Mutating an antibody Fv against a DNA ligase BRCT domain

The target was the BRCT domain of DNA ligase from Treponema denticola: EEGAVLKGLSFCFTGELNTMKRAQAEALVKEKGGTVKSSVVKGLSYLVTNTPDSGSSKNKKAQELGTAIITEEAFLNLIGKV

The starting Fv, with its heavy chain (HC) and light chain (LC) each numbered sequentially: VH: QVQLVQSGAEVKKPGSSVKVSCKASGGSLRKYNISWVRQAPGQGLEWMGWIYLRLGITNYAQKFQGRVIITADESSNTAYMELNSLKSEDTAVYYCAKTSLQRKYGIGVLTITAMDIWGQGTMVTVSS VL: DIVLTQTPLSLPVSLGDQASISCRSSQSLLNSQGDNRLHWYLQKPGQSPKLLIYKASNRASGVPDRFSGSGSGTDFTLKISRVEAEDLGVYFCSQNLKVDDITFGAGTKLELK

Backbone model:
Amino acid sequence: EEGAVLKGLSFCFTGELNTMKRAQAEALVKEKGGTVKSSVVKGLSYLVTNTPDSGSSKNKKAQELGTAIITEEAFLNLIGKV
Amino acid sequence: QVQLVQSGAEVKKPGSSVKVSCKASGGSLRKYNISWVRQAPGQGLEWMGWIYLRLGITNYAQKFQGRVIITADESSNTAYMELNSLKSEDTAVYYCAKTSLQRKYGIGVLTITAMDIWGQGTMVTVSS
Amino acid sequence: DIVLTQTPLSLPVSLGDQASISCRSSQSLLNSQGDNRLHWYLQKPGQSPKLLIYKASNRASGVPDRFSGSGSGTDFTLKISRVEAEDLGVYFCSQNLKVDDITFGAGTKLELK
């Protein structure tokens, strides 16, 4: 049950992460019960980026669909690693 | 102030392994990255890998993939580096060093700094 | 791997001289977040390296203001405005652009003429 803290949540990553490789972050999502999406689609829970103000296509799609955009720090806090 | 204290010098034979410890004092290593860097006599610095202690996530230099294992024990506030299949070319001083995570202002983005606190070094000699 | 090329490898000086050390990277060290991931260390004989400058231009705590770093992308410079005896030793640049590819330059020995 502790390993399902992200159950029902879906994540898309864009850009570089500072504390780990993207593949490591994606594995962490799956380990904690969440799902990973390769693109920003309707129903996506979070787009994770360290450049939330960029004009990237994923950022623009997230703004268009109203997808929450969070940083790597916010992602780490969401996992409860304090 | 955090200080990093490493285990003592080692003399090893080719083909064996060495495990060097790096204990923090004066503060917790919980939120730091610990790197291992070596320096052969009279030579430059060579990064081997690091561990993010909070999550236990590791990254290794390509040269050392398959030979190095970096671990940590949060309860003892200690990081470890194990190097296997030792050769004479592995004779070096091995350093641990920490980096801090730093919040980039205005948007909550984490960024790493450079290696700001270094251990005293551990001499590992590999000879027959 | 990202290669860092330092010049010169040896820099003889007199005390009070200005010193300048170059570090050139095989690829840009400017990340998408606007940080140049290039750092400078000083290693005195028998000692561990000590951080001088991080992210190209920021002095680490306790580092005198006679040290300054500059540059962006692939070309970086460390300057010492007036060399003092405690500044002698080997200077290394280092990059940490990616989490699995941290490298150092070969070093520049700052020594008395």

Nothing was measured in a lab; every structure and outcome here was a computed prediction.

Round 1 made HC L101T and LC S32I in the starting design. HC Leu101, in CDR-H3, had rested against target Thr19, while LC Ser32, in CDR-L1, had grazed target Glu16 and Thr51. The pair was computed to be unfavorable, and the starting design remained the incumbent. The mutant could not be placed reliably on the target. Threonine offers less nonpolar surface than leucine, and isoleucine puts a greasy group beside a carboxylate, so either could have been responsible.

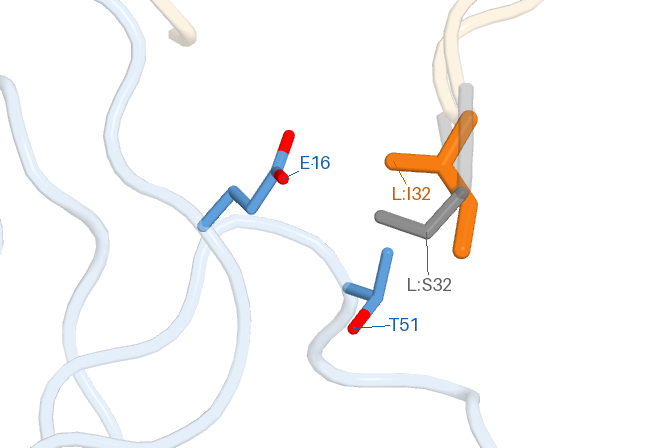
LC S32I is shown near target Glu16 and Thr51, with the old side chain gray, the new one orange and target residues blue. In every panel, a dashed line is a polar contact in that particular model; a bond that most other predictions lack is treated as absent in the text.

Round 2 combined HC I107R and HC V109I in CDR-H3. Ile107 had lain against target Pro52, and Val109 against target Asn50 and Thr71. This design outperformed the incumbent in silico, and both mutations were carried forward. HC Arg107 found no lasting partner, and HC Ile109 kept only Asn50. These contacts did not explain the gain, though arginine may have suited an exposed position better than isoleucine.

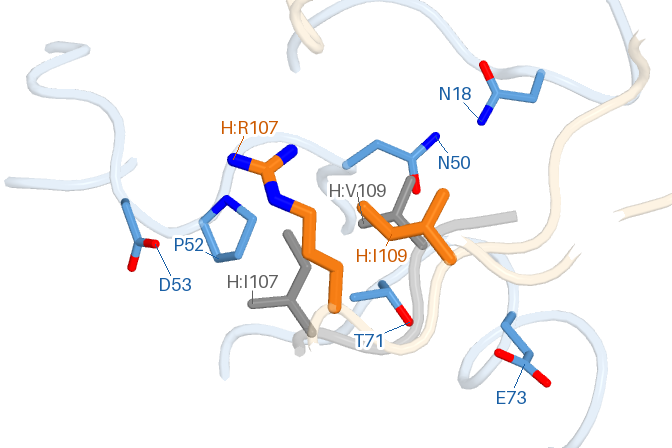
HC V109I and I107R are shown with target Asn18, Asn50, Pro52, Asp53, Thr71 and Glu73.

Round 3 tested LC L97R alone, at a CDR-L3 position where leucine had made no consistent contact with the target. The result was a better predicted binder and became the incumbent. LC Arg97 formed a salt bridge with target Glu16. Its long, positively charged side chain probably reached an acidic loop residue that leucine had no way to pair with.

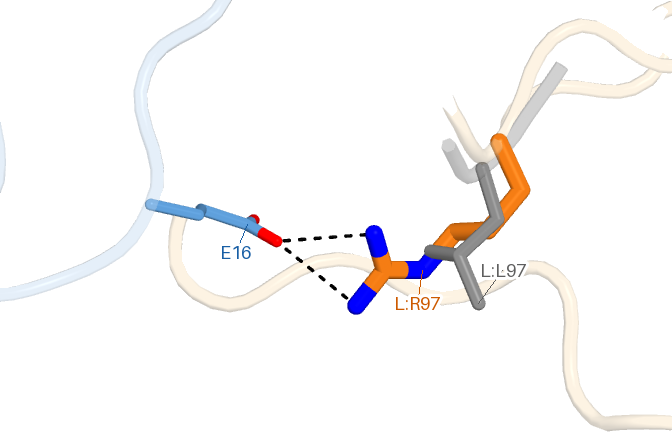
LC L97R is shown with target Glu16.

Round 4 paired HC L55K with HC L110V. Leu55, in CDR-H2, had leaned on target Leu28 and Ile79, both in helices. Leu110, in CDR-H3, had packed against target Glu73 and hydrogen-bonded through its backbone to target Asn18. The mutant was expected to be a weaker binder and was dropped. HC Lys55 lost Leu28, but lay against target Leu76 and Ile79 and hydrogen-bonded to the backbone of Leu76 and Gly80. HC Val110 kept leucine's contacts and added target Thr19. New contacts evidently did not guarantee a gain, perhaps because a charged side chain suited the hydrophobic patch poorly or valine fitted less snugly.

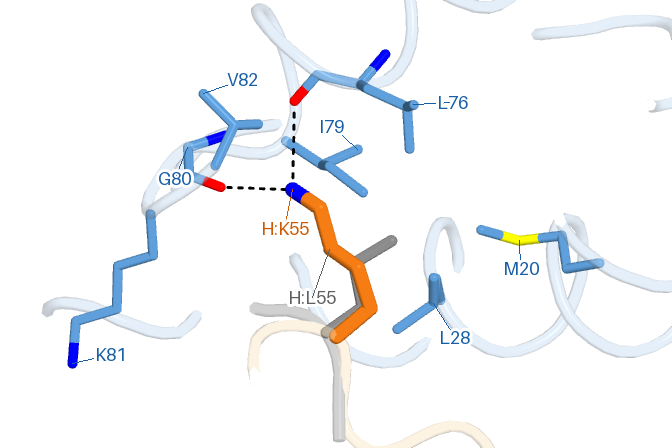
HC L55K is shown among target Met20, Leu28, Leu76, Ile79, Gly80, Lys81 and Val82.

Round 5 introduced HC Y105R and HC T113G, at CDR-H3 positions that had not engaged the target steadily. The computed effect was neutral, so the incumbent stayed. Neither new residue settled against the target, consistent with positions outside the contact surface.

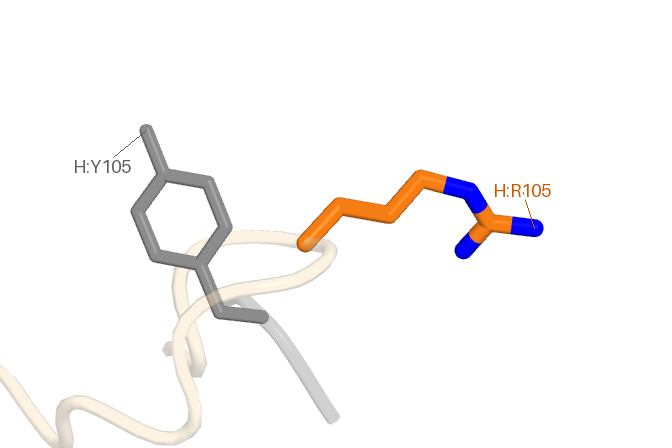
HC Y105R is shown with the old binder overlaid on the new pose and no target residue close enough to draw.

Round 6 made HC L29I in CDR-H1 and HC K104G in CDR-H3. Neither original residue had a regular partner on the target. The design performed about as well as the incumbent in silico and was not kept. The replacements also lacked partners, and although HC Ile109 now touched target Thr71, that brought no evident benefit.

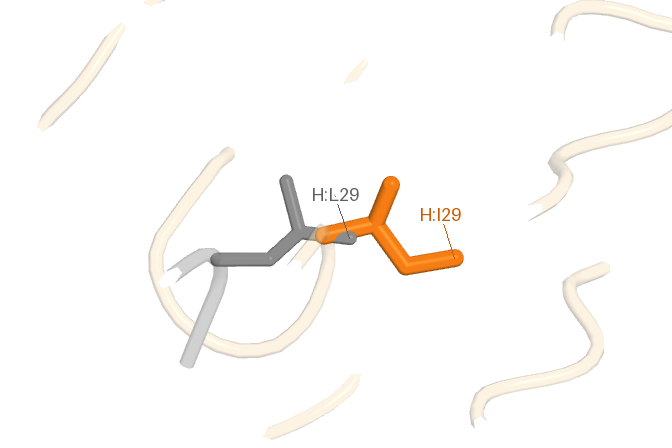
HC L29I is shown with no target residue near enough to draw.

Round 7 brought together HC K104G, Y105R and T113G, again replacing residues without stable target contacts. The combination was computed to be favorable, and all three entered the incumbent. None of the new residues held on to the target. Elsewhere, HC Ile109 gained target Thr71 and LC Val99 lost target Lys21. The Thr71 contact had also appeared in round 6, so it could hardly explain the gain alone. Possibly the glycines together let CDR-H3 settle differently, which would show how mutations that look neutral apart can help in combination.

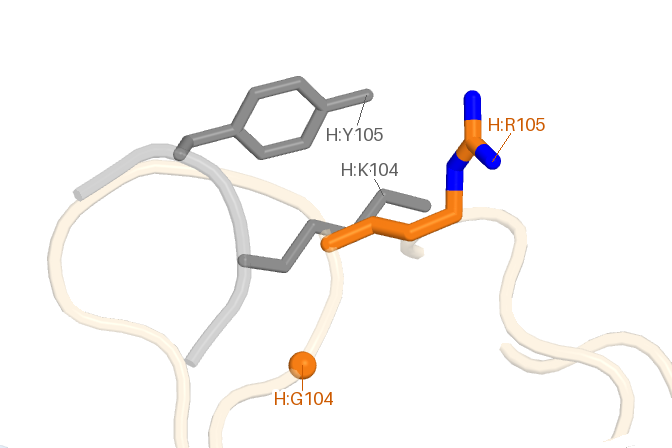
HC K104G and Y105R are shown with no target residue within drawing range.

Round 8 combined HC N59S, LC S32N and LC D100M. HC Asn59, in CDR-H2, had hydrogen-bonded to target Gln24. LC Ser32 by now sat against target Glu16, hydrogen-bonding through both backbone and side chain, and LC Asp100, in CDR-L3, had a salt bridge to target Lys21. This was a far poorer predicted binder and was discarded. No dependable pose emerged. Methionine cannot form a salt bridge, and the other mutations altered the reach of hydrogen-bonding groups, so several polar links may have suffered at once.

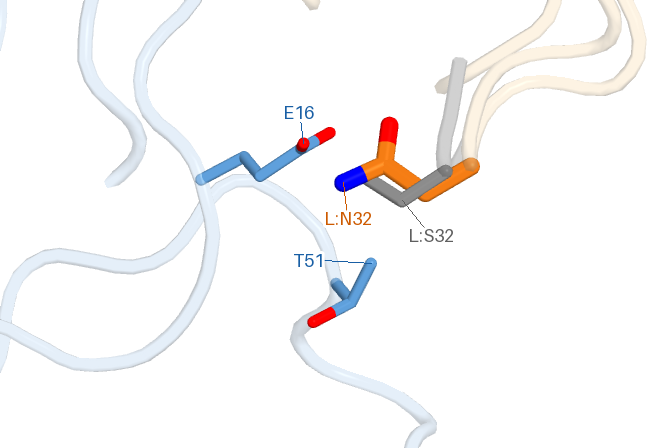
LC S32N is shown beside target Glu16 and Thr51.

Round 9 made HC T111V and HC I112V in CDR-H3, where Thr111 had touched target Asn18 and Ile112 had touched target Thr19. The mutant was expected to be a stronger binder and took over as incumbent. Each valine kept its predecessor's partner, and HC Gly108 gained a backbone-to-backbone hydrogen bond with target Glu73. Swapping a hydroxyl for a methyl and trimming the neighboring side chain may have seated the loop better, though neither mutation was tested separately.

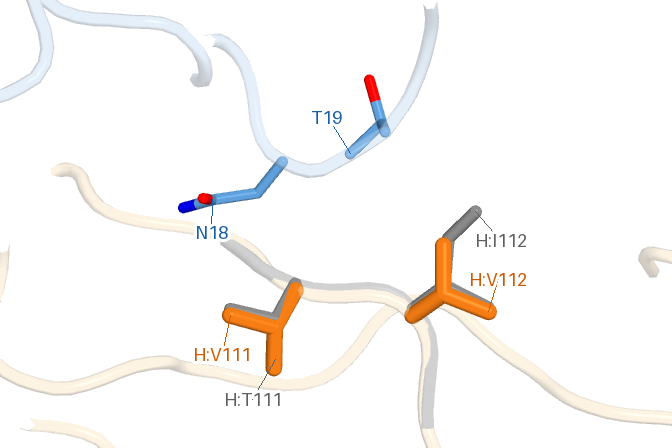
HC I112V and T111V are shown with target Asn18 and Thr19.

Round 10 tried HC G108Q with LC V99F. The backbone of HC Gly108 had hydrogen-bonded to target Thr71 and Glu73, while LC Val99, in CDR-L3, had nestled against target Thr19 and Met20. The design underperformed by a wide margin in silico and was set aside. Its position on the target was uncertain. Both mutations added bulk where the chains had approached closely, so crowding at either site was plausible.

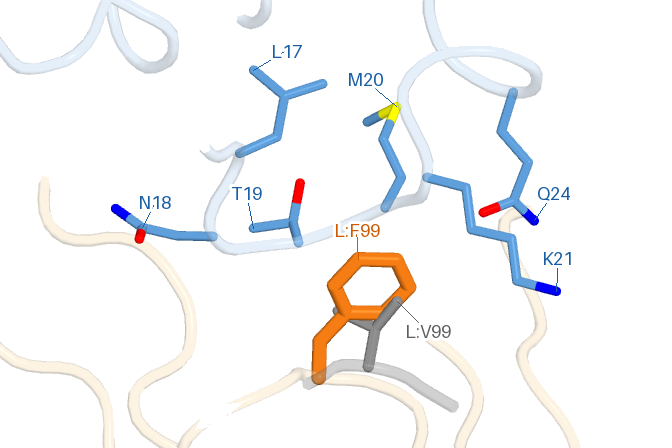
LC V99F is shown with target Leu17, Asn18, Thr19, Met20, Lys21 and Gln24.

Round 11 combined HC I57Y, L110M and V112T. Ile57, in CDR-H2, had packed against target Met20 and Leu28. Leu110 still held target Asn18 and Glu73, and Val112 touched target Thr19. The set was computed to be strongly unfavorable, leaving the incumbent in place. No trustworthy arrangement of the complex was found. Tyrosine may have been too large for the hydrophobic patch, methionine too flexible or threonine too polar; the round could not distinguish these.

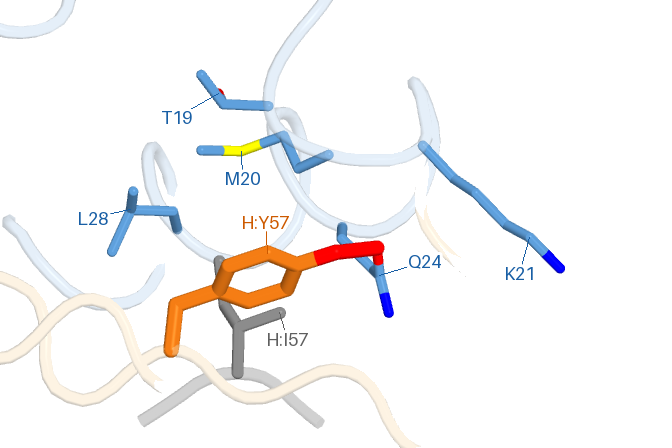
HC I57Y is shown with target Thr19, Met20, Lys21, Gln24 and Leu28.

Round 12 made only LC V99W, replacing the valine that lay against target Thr19 and Met20. The mutant was expected to be a much weaker binder and was not retained. It lacked a convincing pose, and here the loss could be traced to a single position. The indole ring was probably too big for the space beside this target loop, which made crowding by phenylalanine in round 10 more believable.

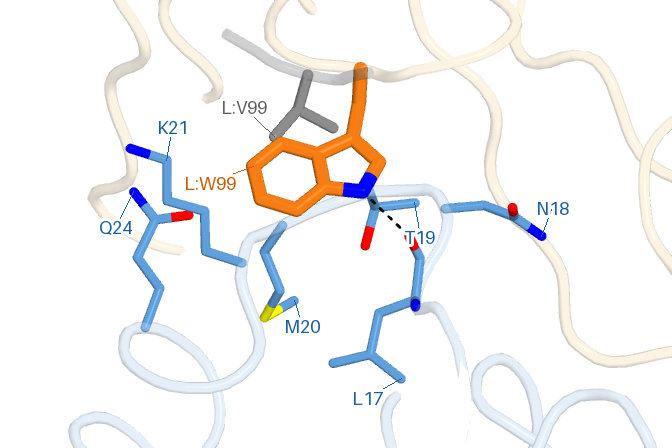
LC V99W is shown with target Leu17, Asn18, Thr19, Met20, Lys21 and Gln24.

Round 13 introduced HC R54I, I109V and V112P. Arg54, in CDR-H2, had only brushed target Gly80 and Lys81. Ile109 had contacted target Asn50 and Thr71, and Val112 target Thr19. A much poorer predicted binder resulted, and the incumbent stood. HC Ile54 had no consistent partner, HC Val109 kept only Asn50, and HC Pro112 touched target Asn18 in place of Thr19. HC Leu55 picked up target Leu76, but HC Gly108 lost its backbone bond to target Glu73. Proline restricts the backbone and may have distorted CDR-H3, although the other mutations could have contributed.

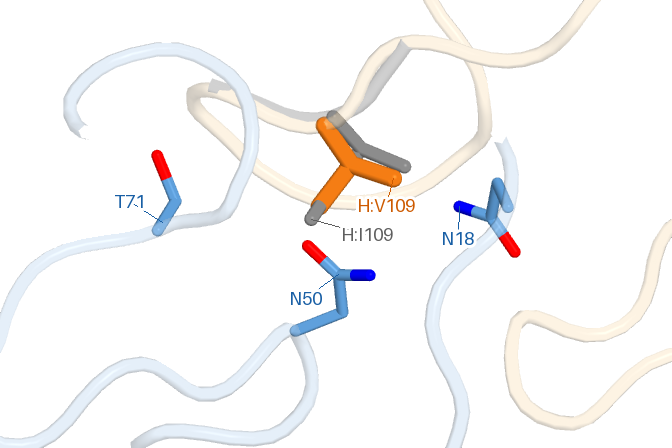
HC I109V is shown with target Asn18, Asn50 and Thr71.

Round 14 paired HC G108K with HC I109L. Gly108 had made backbone hydrogen bonds to target Thr71 and Glu73, and Ile109 had rested on target Asn50 and Thr71. In silico the pair underperformed badly and was rejected. HC Lys108 lost those bonds and merely skimmed Glu73, forming no salt bridge despite the opposite charges, while HC Leu109 had no stable contact. Together with round 10, this suggested that the loop needed glycine's small size or backbone freedom, though leucine's different branching may also have mattered.

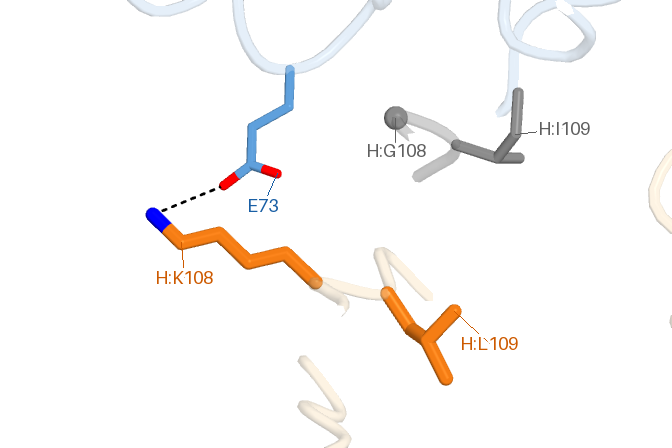
HC I109L and G108K are shown near target Glu73, with the old binder overlaid on the new pose.

Round 15 made HC L110Y and LC V99A. HC Leu110 had engaged target Asn18 and Glu73, and LC Val99 target Thr19 and Met20. The change was computed to be highly unfavorable and was not adopted. The complex had no well-defined pose. Tyrosine may have overfilled one site, or alanine underfilled the other. Valine, methionine and tyrosine at HC 110 had now all appeared in poorer designs, but always alongside other mutations.

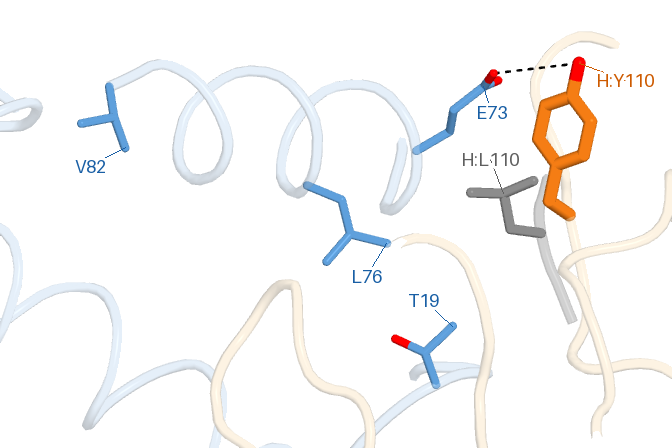
HC L110Y is shown with target Thr19, Glu73, Leu76 and Val82.

Round 16 combined HC Y52F, HC R107G and LC K98L. HC Arg107 had lightly touched target Thr71, whereas HC Tyr52 in CDR-H2 and LC Lys98 in CDR-L3 had no persistent contact in the incumbent. The design was a poorer predicted binder and was dropped. None of the replacements engaged the target steadily, and HC Gly108 again lost its bond to target Glu73. A second glycine beside it may have loosened the loop, but an indirect effect of the other mutations remained possible.

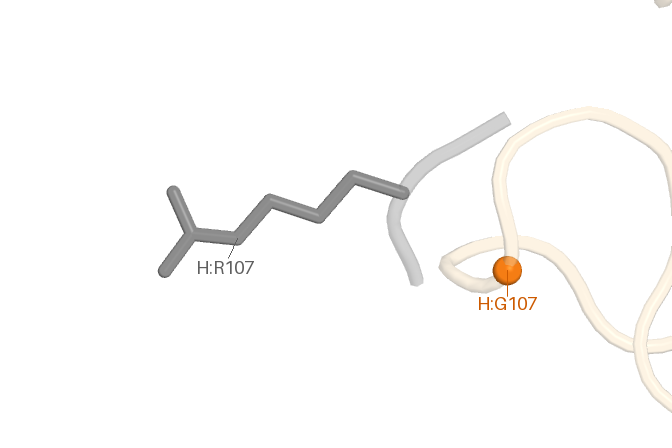
HC R107G is shown with the old binder overlaid on the new pose and no target residue close enough to draw.

The best design overall came from round 9 and carried HC K104G, Y105R, I107R, V109I, T111V, I112V and T113G, plus LC L97R. It was a far better predicted binder than the start, although its modelled interface was only moderately certain.

Its sequence was: VH: QVQLVQSGAEVKKPGSSVKVSCKASGGSLRKYNISWVRQAPGQGLEWMGWIYLRLGITNYAQKFQGRVIITADESSNTAYMELNSLKSEDTAVYYCAKTSLQRGRGRGILVVGAMDIWGQGTMVTVSS VL: DIVLTQTPLSLPVSLGDQASISCRSSQSLLNSQGDNRLHWYLQKPGQSPKLLIYKASNRASGVPDRFSGSGSGTDFTLKISRVEAEDLGVYFCSQNRKVDDITFGAGTKLELK

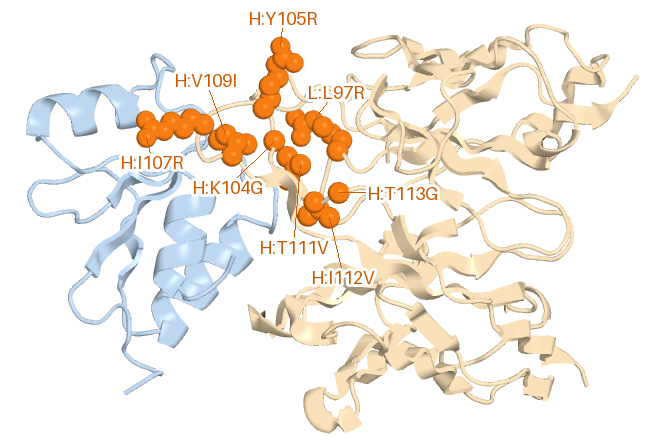
The whole final complex is shown with the target pale blue, the binder pale orange and side chains that differ from the start as orange spheres.

The predictions favored a binder that surrounded the target loop from Glu16 to Lys21, with complementary charges at its ends: LC Arg97 for Glu16 and LC Asp100 for Lys21. The arginine was the only gain traced to a single mutation. Polar side chains supplied hydrogen bonds, from LC Ser32 to target Glu16, LC Gln33 to target Asn18 and HC Asn59 to target Gln24, which the HC Thr58 backbone also reached. Modest aliphatic side chains provided the packing, with HC Leu101, Val111 and Val112 and LC Val99 along target Asn18 to Met20, and HC Ile57 on target Met20 and Leu28. Around target Asn50, Thr71 and Glu73, the preferred arrangement was HC Gly108 with its backbone close enough to hydrogen-bond, followed by Ile109 and Leu110.

The clearest thing to avoid was a large ring at LC 99. On weaker evidence, since these mutations came in groups, the predictions also disfavored long side chains at HC 108, aromatics at HC 57 or 110, lysine at HC 55, proline at HC 112, and replacing the polar partners of target Glu16, Lys21 and Gln24.